Nanobody design against a Sphingobacteriales gliding motility-associated protein

The target was a gliding motility-associated C-terminal domain-containing protein from Sphingobacteriales, possibly a single domain of it. The site lay across its strands and adjoining loops.

Target sequence: MTGGIANAFTPNGDGINDYWKIKGIENYTNGTVSVFTRDGRQVYQSKGYAVPFDGTFNGKQLPAGVYYYVIDLKSCNLISGNVTILR

Starting nanobody (VHH): QVQLQESGGGLVQPGGSLRLSCAASGSSFHIVEMGWYRQAPGKQREQVATINSNGRTDYADSVKGRFTISRDNAKNTVYLQMNSLKPEDTAVYYCNALFIDRGLRLGESWGQGTQVTVSS

All structures and binding effects here were computed, and however plausible, none was measured. Numbering is sequential along each chain, not by an antibody scheme, and residues are the nanobody's unless marked as the target's.

At the start, target R38 formed salt bridges with E33 (CDR1) and E108 (CDR3), and hydrogen bonds with Y37 (framework) and N96 (CDR3). L98, I100, L104 and L106 of CDR3 covered target F36, R38, G40, Y68, V70 and L78. H30 and V32 (CDR1) and S53 (CDR2) met target S80. Each variant was made from the best design so far, called the parent.

N52A in CDR2 with G107H in CDR3 scored above the starting design and became the parent. N52 had only grazed target N82, and neither new residue held a steady contact, while I100 lost its packing against target L78. The contacts did not explain the gain.

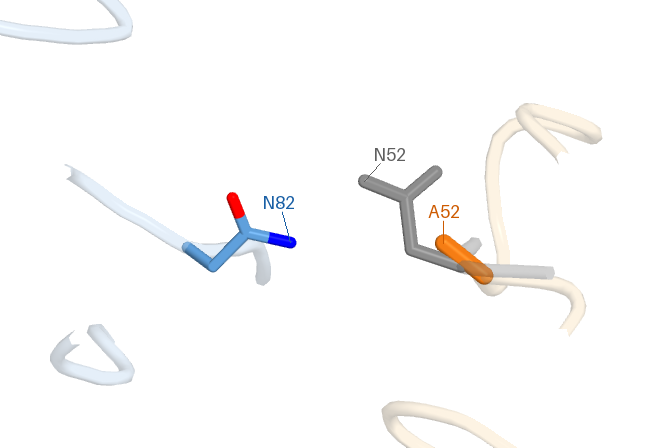
N52A beside target N82, with the old side chain gray, the new one orange and target residues blue. Here and below, any dashes link polar atoms that lie close in one sampled model; a bond that most other predictions lack is treated as absent in the text.

With V32L and E33T in CDR1, predicted binding was far weaker, and the parent stayed. V32 had rested on target S80 and E33 had paired with target R38; the variant could not be placed reliably. Lost charge pairing or the larger leucine may have been responsible.

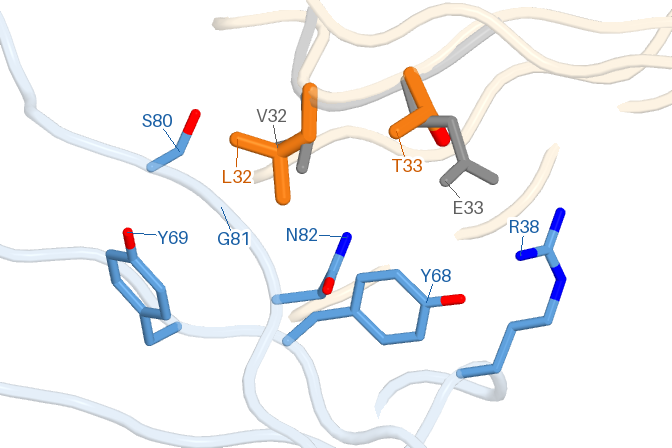
V32L and E33T laid onto the parent's pose, near target R38, Y68 and S80.

The CDR3 changes N96D, L104Y and L106K scored far below the parent and were dropped. N96 had hydrogen-bonded to target R38, L104 had lain against target D72 and L78, and L106 against target F36, R38, G40 and Y68. No dependable binding mode remained. Lysine seemed ill suited to aromatic rings beside an arginine, but its effect was not isolated.

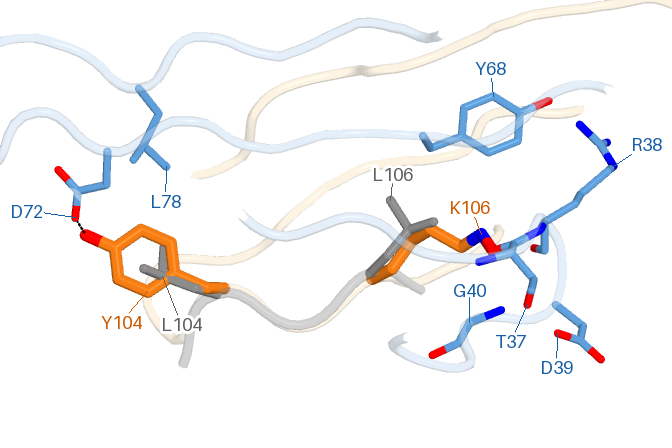
L106K and L104Y near target R38, Y68, D72 and L78.

L104F, R105F and E108R, also in CDR3, sharply decreased predicted affinity and were not kept. In the parent, L104 had packed beside target L78, R105 had hydrogen-bonded to target Q42, and E108 had paired with target R38. The variant's position was uncertain, perhaps partly because E108R turned an attraction into a repulsion.

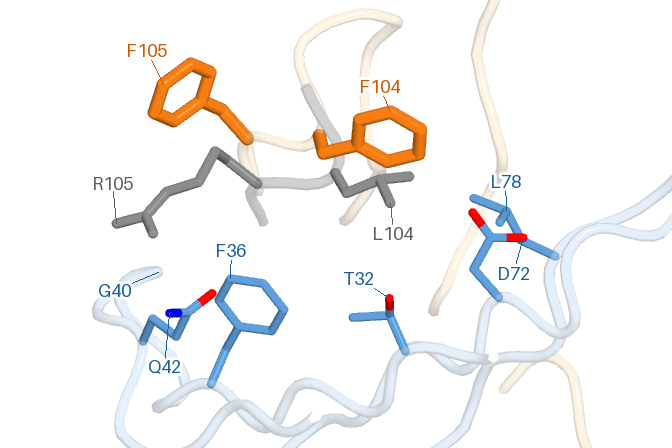
L104F and R105F near target F36, Q42, D72 and L78.

A52N and S53A in CDR2, with G103R in CDR3, improved the modelled interface and were carried forward. The restored N52 now hydrogen-bonded to target N82. A53 gave up serine's bond to target S80 and only brushed it, L106 slipped off target Y68, and position 103 had no steady contact before or after. The new bond may have helped, though no single change could be credited.

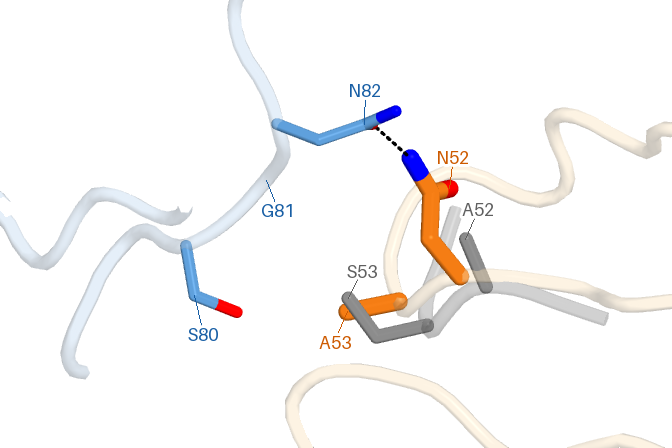
S53A and A52N near target S80, G81 and N82.

The single variant L104Y was predicted to bind worse and was set aside. Tyrosine kept leucine's packing against target D72 and L78 and added a hydrogen bond to that aspartate, while R105 lost its bond to target Q42. The ring may have fitted less well than leucine, despite the extra bond.

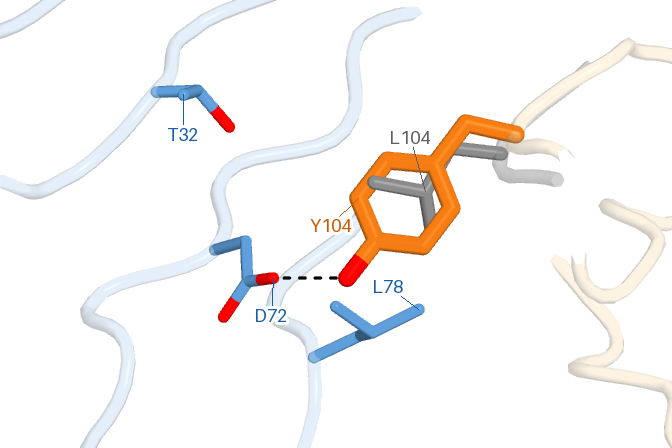
L104Y near target T32, D72 and L78.

E33R in CDR1 with R105K in CDR3 scored far below the parent, which was retained. E33 had formed a salt bridge with target R38 and R105 a hydrogen bond with target Q42, but the variant yielded no trustworthy complex. Setting one arginine against another was the likelier cause.

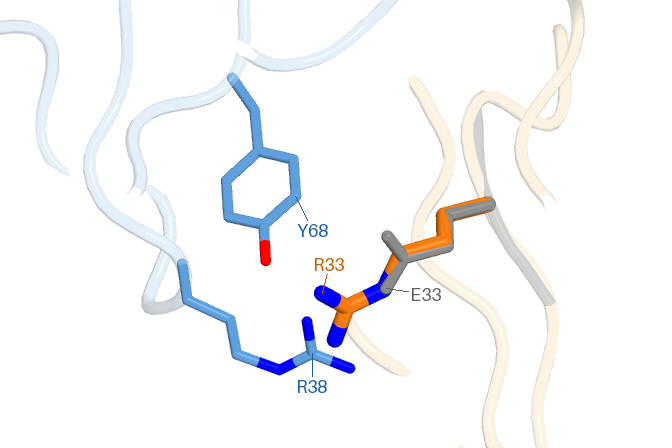
E33R laid onto the parent's pose, near target R38 and Y68.

With L98I, L104F and R105N in CDR3, the modelled interface deteriorated, and the parent stood. I98 still lay against target R38 and Y68, F104 traded target D72 for V70 while keeping L78, and N105 let go of target Q42. V32 gained contact with target G81, and E33 left its salt bridge with target R38 to bond and pack with target Y68. That lost charge pair may have outweighed the additions.

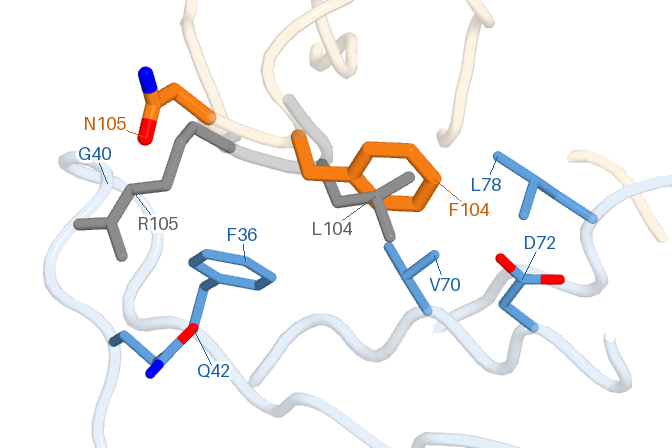
L104F and R105N near target Q42, V70, D72 and L78.

A53S in CDR2 and L104I in CDR3 left predicted binding about the same and were not adopted. S53 hydrogen-bonded to the side chain and backbone of target S80, which alanine had only skimmed. I104 kept target L78 but lost target D72, and R105 released target Q42. These shifts either cancelled or mattered little.

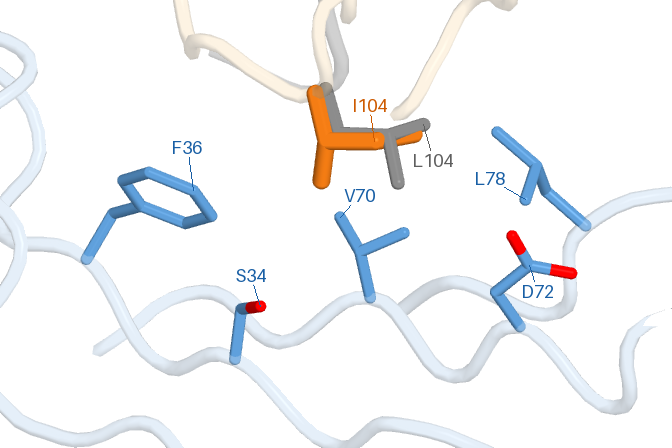
L104I near target V70, D72 and L78.

The variant with H30N and V32I in CDR1 and R56G in CDR2 was predicted to bind far worse and was discarded. H30 had packed against target L78 and bonded to target S80, whereas N30 scarcely reached the leucine. I32 kept target S80 and added target Y68. G56 lost arginine's packing and hydrogen bond with target N7, and N52 lost its bond to target N82. The combined losses probably outweighed the added packing.

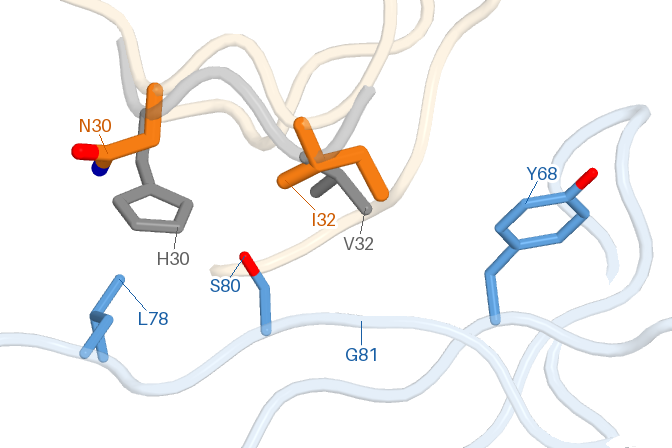
V32I and H30N near target Y68, L78 and S80.

L106F alone, in CDR3, decreased predicted affinity, so leucine stayed. Phenylalanine kept the contacts with target F36, R38 and G40 and reached target Y68. I100 gained target F36, while R105 lost its bond to target Q42. The ring touched more of the target but may have been too bulky for this spot.

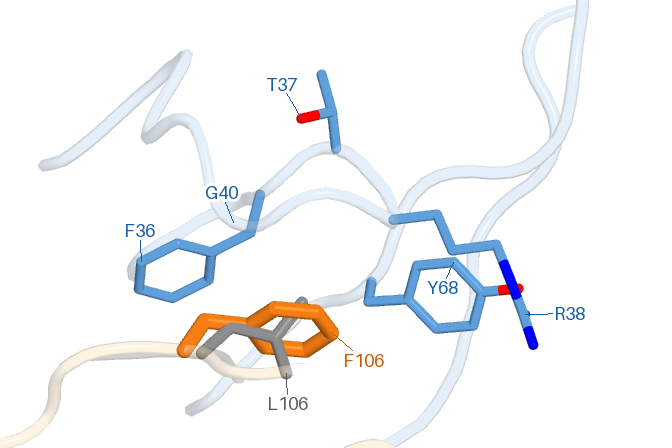
L106F near target F36, R38, G40 and Y68.

R105K with L106A gave weaker predicted binding and was also left behind. K105 did not keep the bond to target Q42, and A106 still met target F36 and G40 but no longer target R38. Y37 and E108 lost their bonds to that arginine too, while V32 and E33 picked up target Y68. Leucine may have helped hold the arginine among its polar partners.

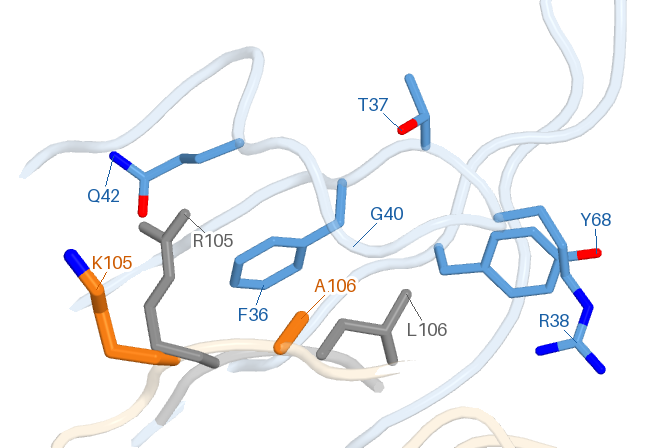
L106A and R105K near target F36, R38, G40 and Q42.

V32I in CDR1 and R105G in CDR3 scored far below the parent and were rejected. V32 had rested on target S80 and R105 had bonded to target Q42; the variant's placement was too uncertain to read contacts from. Crowding at position 32 and a loop loosened by glycine were both possible causes.

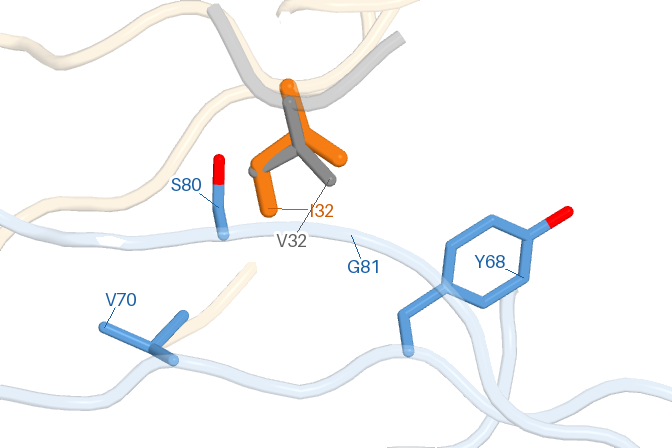
V32I near target Y68, V70, S80 and G81.

After R56N in CDR2 and R105T and E108Y in CDR3, predicted affinity decreased steeply, and the parent remained. The old residues had engaged target N7, Q42 and R38, respectively, and no convincing arrangement emerged without them. Removing the E108 salt bridge was a plausible contributor.

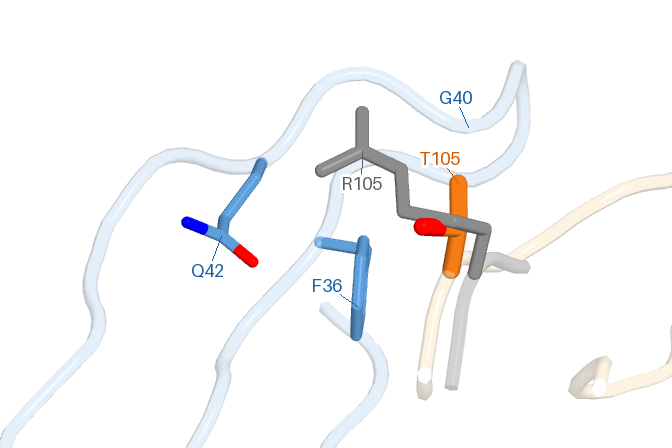
R105T near target F36, G40 and Q42.

N54Q in CDR2 made predicted binding stronger and gave the new parent. Glutamine kept asparagine's hydrogen bond to the backbone of target S80 and added another to target Y69. Its extra methylene probably let the same amide group reach both partners.

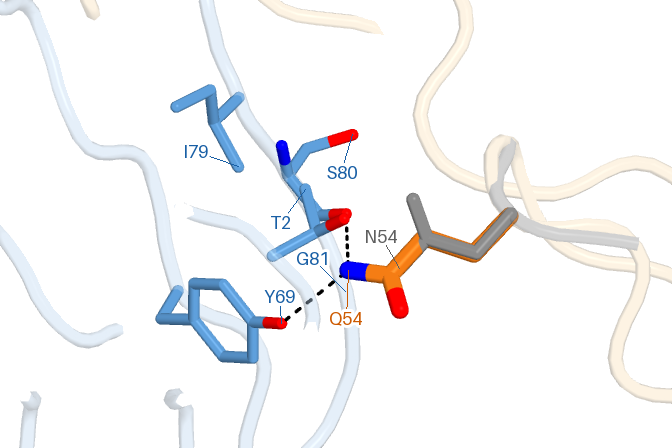
N54Q near target Y69, I79, S80 and G81.

R105K alone, in CDR3, scored about level with the parent and was not taken up. Lysine lost the bond to target Q42 and only brushed target F36, against which I100 now packed. This suggested that the bond was dispensable, and that its loss did not by itself explain the earlier declines.

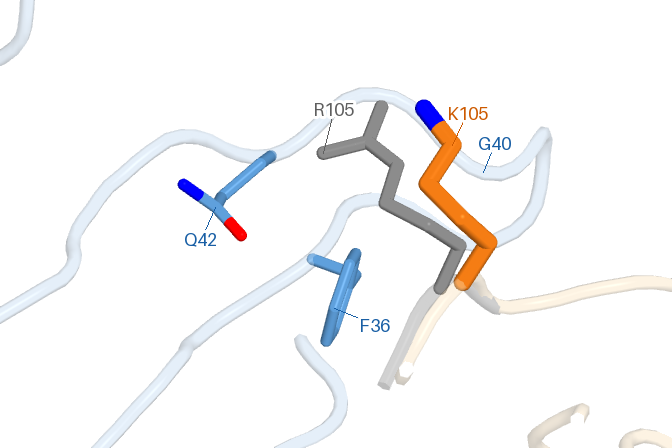
R105K near target F36, G40 and Q42.

The best design overall was the N54Q variant, predicted to bind far better than the start, with a confidently modelled interface. It carried S53A, N54Q, G103R and G107H, position 52 having returned to asparagine.

Final nanobody: QVQLQESGGGLVQPGGSLRLSCAASGSSFHIVEMGWYRQAPGKQREQVATINAQGRTDYADSVKGRFTISRDNAKNTVYLQMNSLKPEDTAVYYCNALFIDRRLRLHESWGQGTQVTVSS

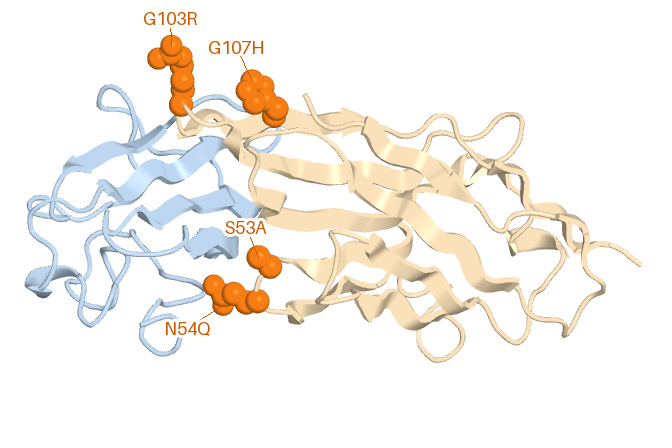
The final complex, with the target pale blue, the nanobody pale orange and side chains that differ from the start as orange spheres.

The predictions favored a binder that surrounded target R38 with acidic side chains at 33 and 108 and hydrogen-bonding partners at 37 and 96. Every variant that replaced E33 or E108 scored far below its parent, though each carried other changes. Nearby, they favored aliphatic residues at 98, 100, 104 and 106 over target F36, Y68, V70 and L78, with leucine preferred to tyrosine at 104 and to phenylalanine at 106.

Around target S80 and N82, the favored set was histidine at 30, a compact valine at 32, asparagine at 52 and glutamine at 54, the last being the only gain traced to a single change. Position 105 accepted arginine or lysine. The predictions argued against new positive charge near target R38, removal of its acidic partners, aromatic rings at 104 or 106 and, less certainly, extra bulk at 32 or a very small side chain at 106.